User: The target is an archaeal MPN domain-containing protein: MSWKIKKNVLDSILAFSKSFYPNEFSALLFCDLDTHVIKDIYFLPGTYSNDHSAYLRLDLAPMSLSLVGSIHSHPTGKGKPSLADLNFFSSKDINIITYFPFCLDCYECYNSKGEKISLEIVD

The starting nanobody, numbered sequentially, is: QVQLQESGGGLVQAGDSLRLSCAASGRTEDIPFMGWFRQAPGKEREFVAASFQNDPYVDSVKGRFTISRNNAKNTVYLQMNSLKPEDTAVYYCVALHADNGVFGISNPLPFYWGQGTQVTVSS

Structure prediction before any mutation:
Amino acid sequence: MSWKIKKNVLDSILAFSKSFYPNEFSALLFCDLDTHVIKDIYFLPGTYSNDHSAYLRLDLAPMSLSLVGSIHSHPTGKGKPSLADLNFFSSKDINIITYFPFCLDCYECYNSKGEKISLEIVD
Amino acid sequence: QVQLQESGGGLVQAGDSLRLSCAASGRTEDIPFMGWFRQAPGKEREFVAASFQNDPYVDSVKGRFTISRNNAKNTVYLQMNSLKPEDTAVYYCVALHADNGVFGISNPLPFYWGQGTQVTVSS
């Protein structure tokens, strides 16, 4: 199964991932309910980690059927999820890990089971 | 409430420079995010750059655009060098006050927005 993401959203994810380095950036992914294209990311004031681990205050996120996934960045290593990442992924349909140096191809996508899935970039 | 006043747009030729300014007034004591989005004709809004967490830039402008902020004046600046026709857009100043909670980077409603300033780069 593959997901689609707007190019401007992926560009923003990579920009924020770069600017948070060496700290982790994290956000929630929202899709258009009709097209199932990821069109937005949301992050909360005060959700920043004090270390290399990402933490999201999900109780503060808007509850929505369009909330389909997550993104966080890895300042070290590549896009392989940790055990904590895998546990967090289990409640989301798509999970993106961006990784240093945050080039255009420096990300991996996973389903709720932690299996790699493809991501199609659309305009 | 936060009010944003933009200035500095105009018509220029490819290779020229422009400096955009955006001054915030009202409740300015805690604005963790001040930055710029742009929208070209027939395109979706896209993030450009912000004074926020080591100043994120989208790749298409990195190296050419510089964000800066004067906190005493509550003003963010976008120095745009080596302008290209592809940079033609309405540029919107945006701010997020600490009280605003969750926001989406492609969804304008959670941010405070300026009215926009037109930048036109002729070839």
């Amino acid at each position: 199964m593959s997901w689609k993401i707007k190019k401007n959203v992926l560009d923003s994810i990579l920009a924020f991932s770069k600017s948070f380095y060496p700290n982790e950036f994290s956000a929630l992914l929202f899709c258009d309910l009709d097209t199932h294209v990821i069109k937005d990311i949301y992050f909360l004031p005060g959700t920043y980690s004090n270390d290399h681990s990402a933490y999201l205050r999900l109780d503060l996120a808007p509850m929505s059927l369009s909330l389909v996934g997550s993104i966080h960045s890895h300042p070290t290593g590549k896009g392989k999820p940790s055990l904590a990442d895998l546990n967090f992924f289990s409640s989301k349909d798509i999970n993106i890990i961006t990784y240093f140096p945050f080039c255009l191809d420096c990300y991996e996508c996973y389903n709720s089971k932690g299996e790699k899935i493809s991501l199609e970039i659309v305009d | 409430q936060v009010q944003l006043q933009e200035s500095g747009g105009g018509l220029v030729q490819a290779g020229d420079s422009l400096r955009l300014s955006c001054a915030a007034s009202g409740r300015t004591e805690d604005i963790p995010f001040m930055g710029w989005f742009r929208q070209a004709p027939g395109k979706e809004r896209e993030f450009v750059a912000a004074s926020f967490q080591n100043d994120p830039y989208v790749d298409s402008v990195k190296g050419r655009f510089t964000i800066s902020r004067n906190n005493a004046k509550n003003t963010v600046y976008l120095q745009m060098n080596s302008l290209k026709p592809e940079d033609t857009a309405v540029y919107y100043c945006v701010a997020l006050h600490a009280d605003n909670g969750v926001f989406g980077i492609s969804n304008p409603l959670p941010f405070y927005w300026g009215q926009g300033t037109q930048v036109t780069v002729s070839s």

All structures and effects of sequence changes are inferred from computational predictions, not measured.

Is p.Ile105Val predicted to strengthen or weaken binding?

Expert: Ile105, in the binder's CDR3, rests against target Phe16, Ile41 and Phe43, and its backbone hydrogen-bonds to Asp40 and Ile41. Predicted binding stays about the same, so isoleucine remains. Valine touches target Ser12 and Ile41 and keeps the Asp40 bond, while binder Phe103 picks up Phe16, perhaps compensating.

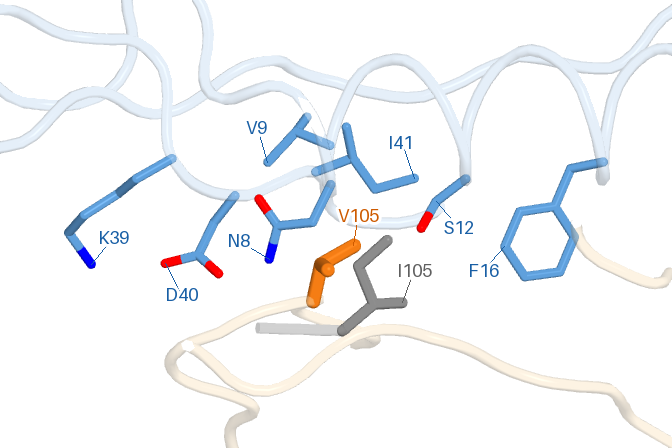
The p.Ile105Val site, with the old side chain gray, the new one orange, and target residues including Ser12, Phe16 and Ile41 blue. Here and below, any dashes link polar atoms that lie close in one sampled model; the discussion ignores those that don't recur across predictions.

User: How does p.Val102Ser compare with the current lead in affinity?

Expert: Val102 in CDR3 lies against target Tyr42 and Leu44. Predicted affinity falls short, and the replacement is dropped. The variant has no reliable placement, so its contacts cannot explain why.

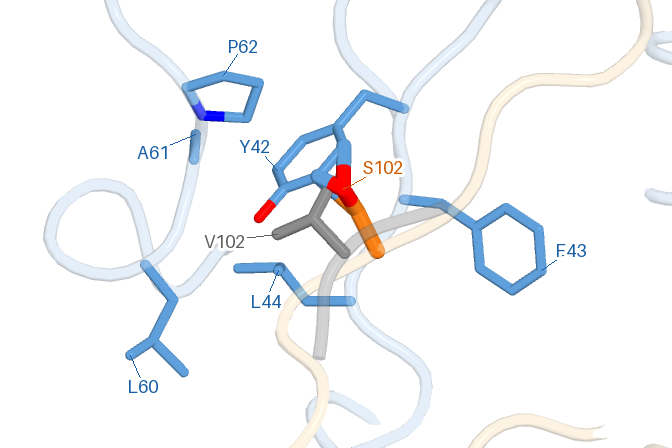
The p.Val102Ser site beside target Tyr42, Phe43 and Leu44.

User: Does p.Gly104Asp with p.Ser106Gly leave the target bound more firmly?

Expert: In CDR3, Gly104 grazes target Asp40, Ile41 and Tyr42, while Ser106 hydrogen-bonds to Asp40 and the Lys39 backbone. The modelled hold is far less firm, with no dependable pose. The new aspartate may repel Asp40, and glycine removes a hydrogen-bonding hydroxyl, but their effects cannot be separated.

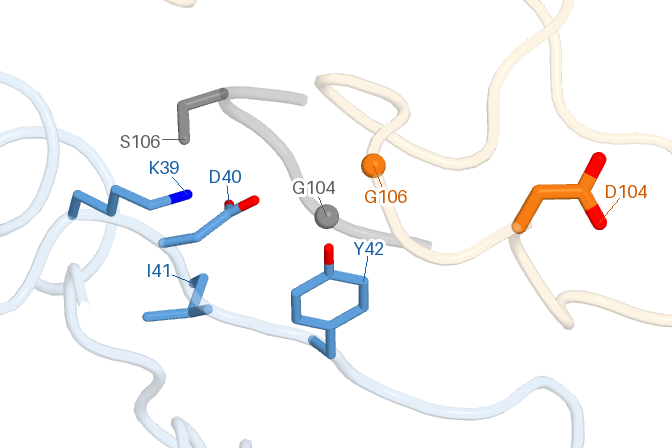
Replacements p.Gly104Asp and p.Ser106Gly laid onto the earlier pose, beside target Lys39 through Tyr42.

User: Would p.Leu96Gly with p.Ser106Asn bind less well than the current lead?

Expert: Leu96 in CDR3 has no lasting target contact, whereas Ser106 makes those bonds to Lys39 and Asp40. The pair is predicted to bind better and becomes the current lead. Asn106 still bonds to both. Binder Pro32 and Phe52 gain target Pro45, although Phe52 leaves Tyr48 and binder Ile105 loses its Phe16 contact and Ile41 hydrogen bond. An amide plausibly suits this polar spot, but neither replacement can be credited alone.

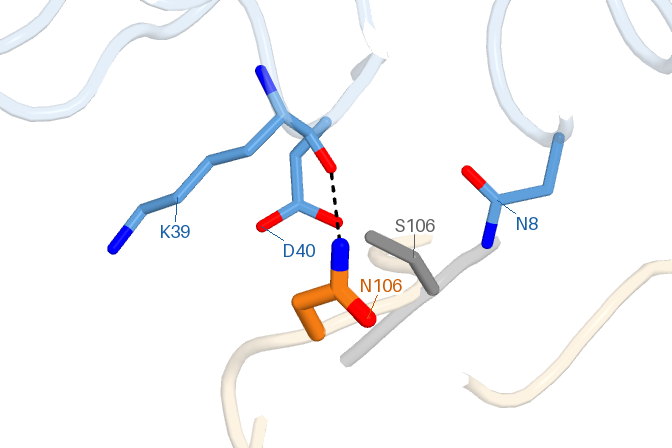
The p.Ser106Asn site with target Asn8, Lys39 and Asp40.

User: Does p.Phe52Ile leave binding intact?

Expert: Phe52 in CDR2 nestles among target Phe16, Phe20, Phe43 and Pro45. The replacement severely impairs predicted binding, and no convincing arrangement emerges. Isoleucine is hydrophobic too, but probably lacks the reach and flat face this aromatic cluster favors.

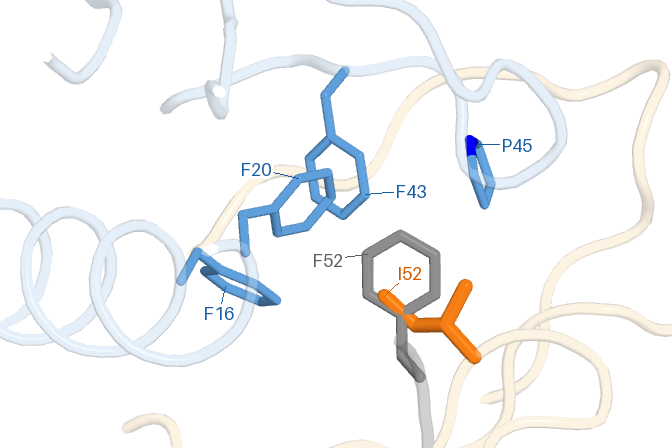
Replacement p.Phe52Ile laid onto the earlier pose, among target Phe16, Phe20, Phe43 and Pro45.

User: Is p.Pro56Ile with p.Val102Gly expected to strengthen or weaken binding?

Expert: Pro56 in CDR2 sits on the target helix at Ala15, Phe16 and Ser19, and binder Val102 touches target Tyr42. This step is predicted to weaken binding greatly, leaving the pose uncertain. Losing proline's compact, rigid ring may spoil the fit to the helix, though that change is not isolated.

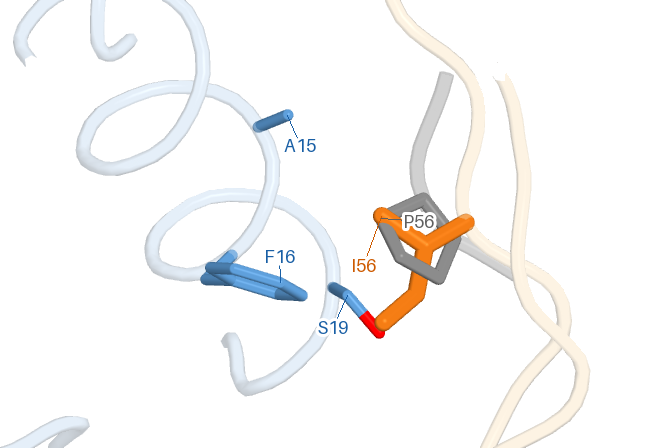
The p.Pro56Ile site against target Ala15, Phe16 and Ser19.

User: How does p.Ala98Pro with p.Val102Gly compare with the current lead?

Expert: Ala98 in CDR3 only brushes target Gly46, while Val102 still leans on Tyr42. This variant has higher predicted affinity, and both replacements carry forward. Pro98 presses against target Phe43 and Tyr48, and Gly102 skims Ile41 through Phe43. Binder Pro32, Phe52 and His97 also gain Tyr48, while packing on target Pro45 and Lys6 recedes. Proline may brace the loop against the aromatic rings. Position 102 evidently can do without a side chain in this setting.

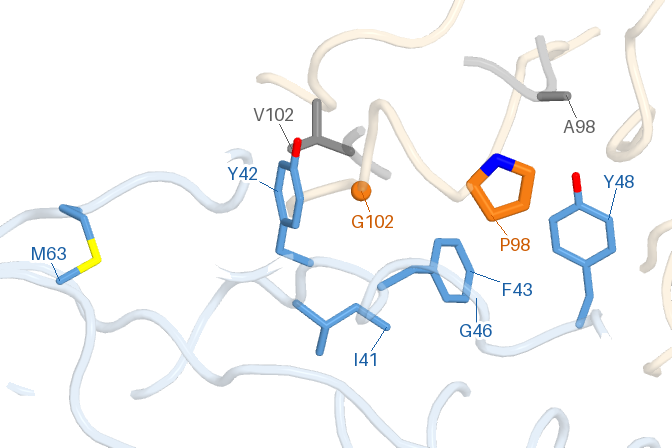
Replacements p.Ala98Pro and p.Val102Gly near target Tyr42, Phe43 and Tyr48.

User: Is the target held more firmly with p.Phe33Met?

Expert: Phe33 in CDR1 contacts target Phe16. The target is predicted to be held far less firmly, with no trustworthy pose. Flexible methionine probably cannot reproduce the packing of one ring against another.

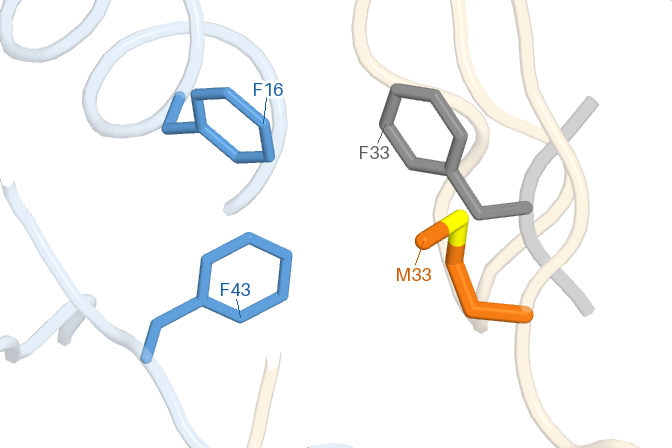
The p.Phe33Met site with target Phe16 and Phe43.

User: Would p.Asp99Asn bind less well?

Expert: Asp99 in CDR3 hydrogen-bonds to the backbone of target Gly46. The variant is expected to bind better and becomes the current lead. Asn99 merely grazes target Leu44 and Pro45. Binder Glu46 gains target Asn8, but some hydrophobic contacts disappear, including binder Phe52 with Phe16. The contacts do not explain the gain, though shedding a charge beside a nonpolar surface may help.

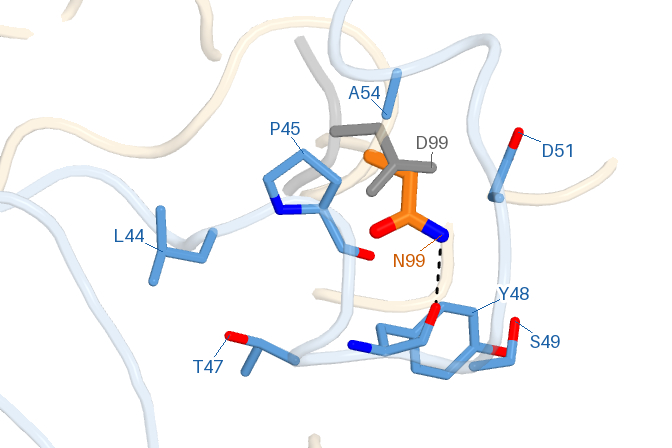
The p.Asp99Asn site near target Leu44, Pro45 and Tyr48.

User: Does binding survive p.Phe52Leu with p.Asn107Gly?

Expert: Phe52 now touches target Phe20 and Phe43, and the backbone of Asn107 in CDR3 bonds to target Asp40. Predicted binding is badly impaired, and the binder finds no clear position. Losing the ring is a plausible cause, although glycine could also loosen CDR3.

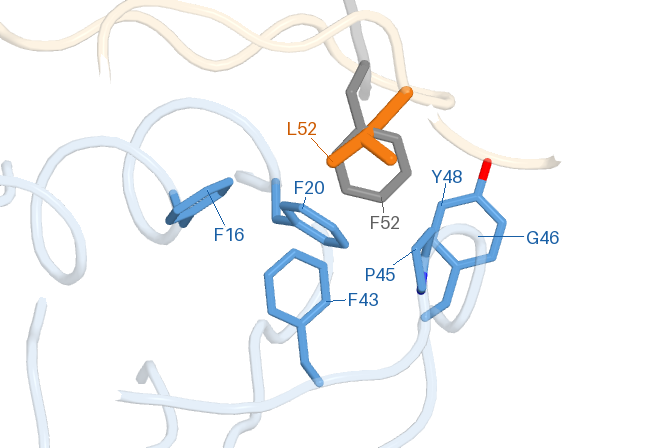
The p.Phe52Leu site among target Phe16, Phe20 and Phe43.

User: Should p.Tyr57His strengthen or weaken binding?

Expert: Tyr57 in CDR2 hardly reaches target Ala15. Predicted binding stays about the same, so tyrosine is kept. Histidine makes equally slight contact, suggesting a peripheral position, while binder Pro98 regains target Tyr48.

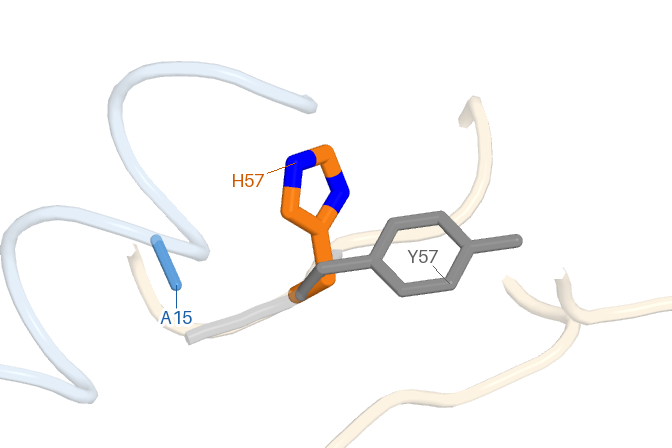
The p.Tyr57His site beside target Ala15.

User: How does the affinity of p.Pro56Val with p.Phe103Tyr compare?

Expert: Pro56 rests on target Ala15, Phe16 and Ser19, and Phe103 in CDR3 on Phe16 and Phe43. Computed affinity falls far short of the current lead. Val56 trades Phe16 for target Lys18, and Tyr103 keeps Phe43 but also leaves Phe16. Binder Phe52 loses Phe43, and Gln53 its bond to Ser19. New backbone bonds from binder Gly102 and Tyr103 to Phe43 apparently cannot offset the lost packing, for which either replacement could be responsible.

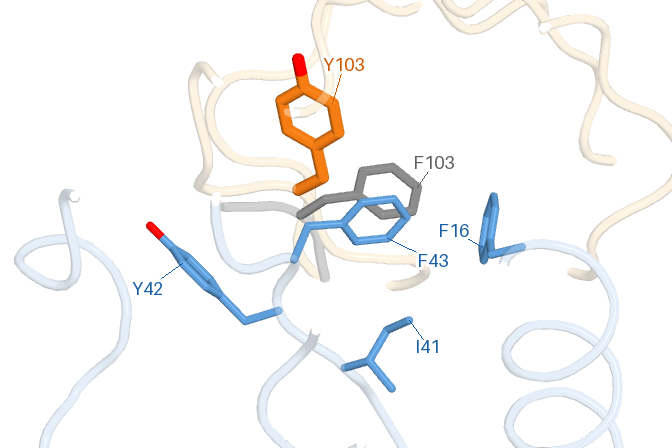
The p.Phe103Tyr site with target Phe16 and Phe43.

User: Do p.Phe52Val and p.Gly104Leu give a firmer hold?

Expert: Phe52 meets target Phe20 and Phe43, while Gly104 lies lightly along Asp40 through Tyr42. The predicted hold is much weaker. The binder shifts, with Val52 keeping only Phe20 and Leu104 reaching target Phe16 and Phe43. Binder Gln53 and Asn54 lose their hydrogen bonds to target Ser19. Less bulk at one site and more at the other may tilt CDR2 out of place.

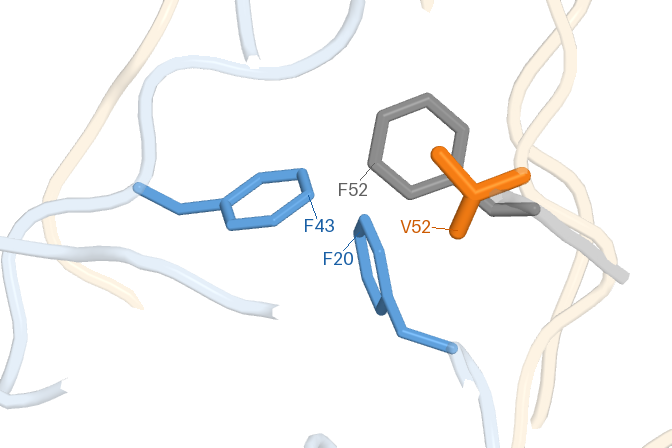
The p.Phe52Val site by target Phe20 and Phe43, with the old binder laid onto the new pose.

User: Would p.Asn99Gln with p.Asn100Asp bind less well?

Expert: In CDR3, Asn99 brushes target Leu44 and Pro45, and Asn100 has no persistent partner. Yes, this step is predicted to reduce binding. Gln99 just reaches target Ser53, Asp100 remains unengaged, and binder Glu46 loses target Asn8. These small differences offer no clear explanation.

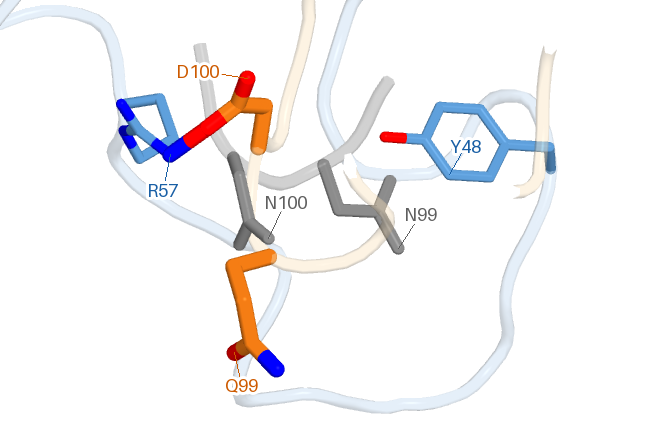
Replacements p.Asn99Gln and p.Asn100Asp with target Tyr48 and Arg57, the old binder laid onto the new pose.

User: Does p.Phe52Trp with p.Pro110Asn leave binding intact?

Expert: Phe52 lies against target Phe20 and Phe43, while Pro110 in CDR3 makes no consistent contact. Predicted binding is essentially untouched, and the current lead stands. Trp52 covers both rings plus target Phe16, Asn110 grazes target Tyr42, and binder Glu46 loses Asn8. Since every variant with an aliphatic residue at 52 fares much worse, a large aromatic side chain seems to be what matters.

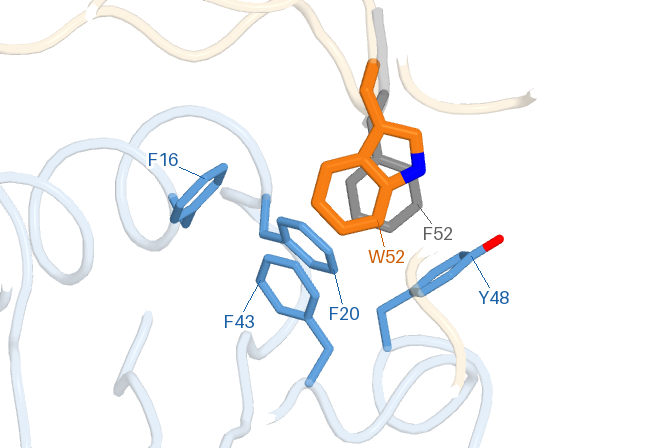
The p.Phe52Trp site among target Phe16, Phe20, Phe43 and Tyr48.

User: Which design comes out best, and what does this target want?

Expert: The best carries p.Leu96Gly, p.Ala98Pro, p.Asp99Asn, p.Val102Gly and p.Ser106Asn. It is predicted to bind far better than the start, with moderate confidence in its interface: QVQLQESGGGLVQAGDSLRLSCAASGRTEDIPFMGWFRQAPGKEREFVAASFQNDPYVDSVKGRFTISRNNAKNTVYLQMNSLKPEDTAVYYCVAGHPNNGGFGINNPLPFYWGQGTQVTVSS

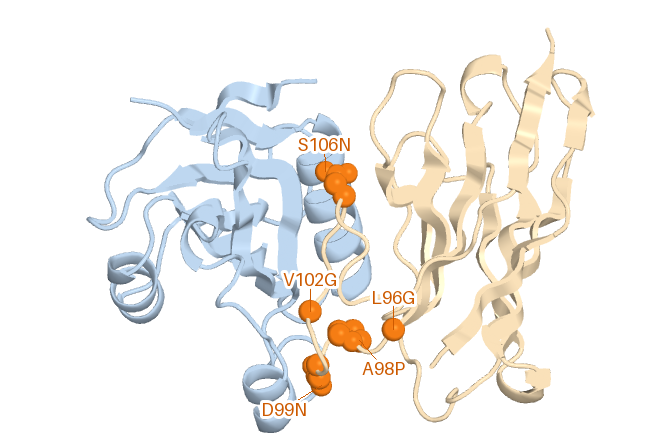
The final complex, with the target pale blue, the binder pale orange and side chains differing from the start as orange spheres.

The predictions favor aromatic cover for target Phe16, Phe20 and Phe43, supplied by binder Phe33, Phe47, Phe103 and a phenylalanine or possibly tryptophan at 52. Compact prolines flank this core, Pro56 on the target helix and Pro98 on Phe43.

Around it they favor polar anchors. Binder Gln53 and Asn54 hydrogen-bond to target Ser19, the backbone of binder residues 105 to 107 bonds to Asp40, and Asn106 also reaches Asn8 and Lys39. Binder Glu44 and Asp59 form salt bridges with target Lys6 and Lys18, although no step probes them. At binder position 99, neutral asparagine is preferred to aspartate.

The predictions argue against methionine at 33, aliphatic residues at 52 and serine at 102. On evidence from paired replacements only, they also discourage replacing binder Pro56, adding a hydroxyl to Phe103, or putting bulk or negative charge in place of Gly104.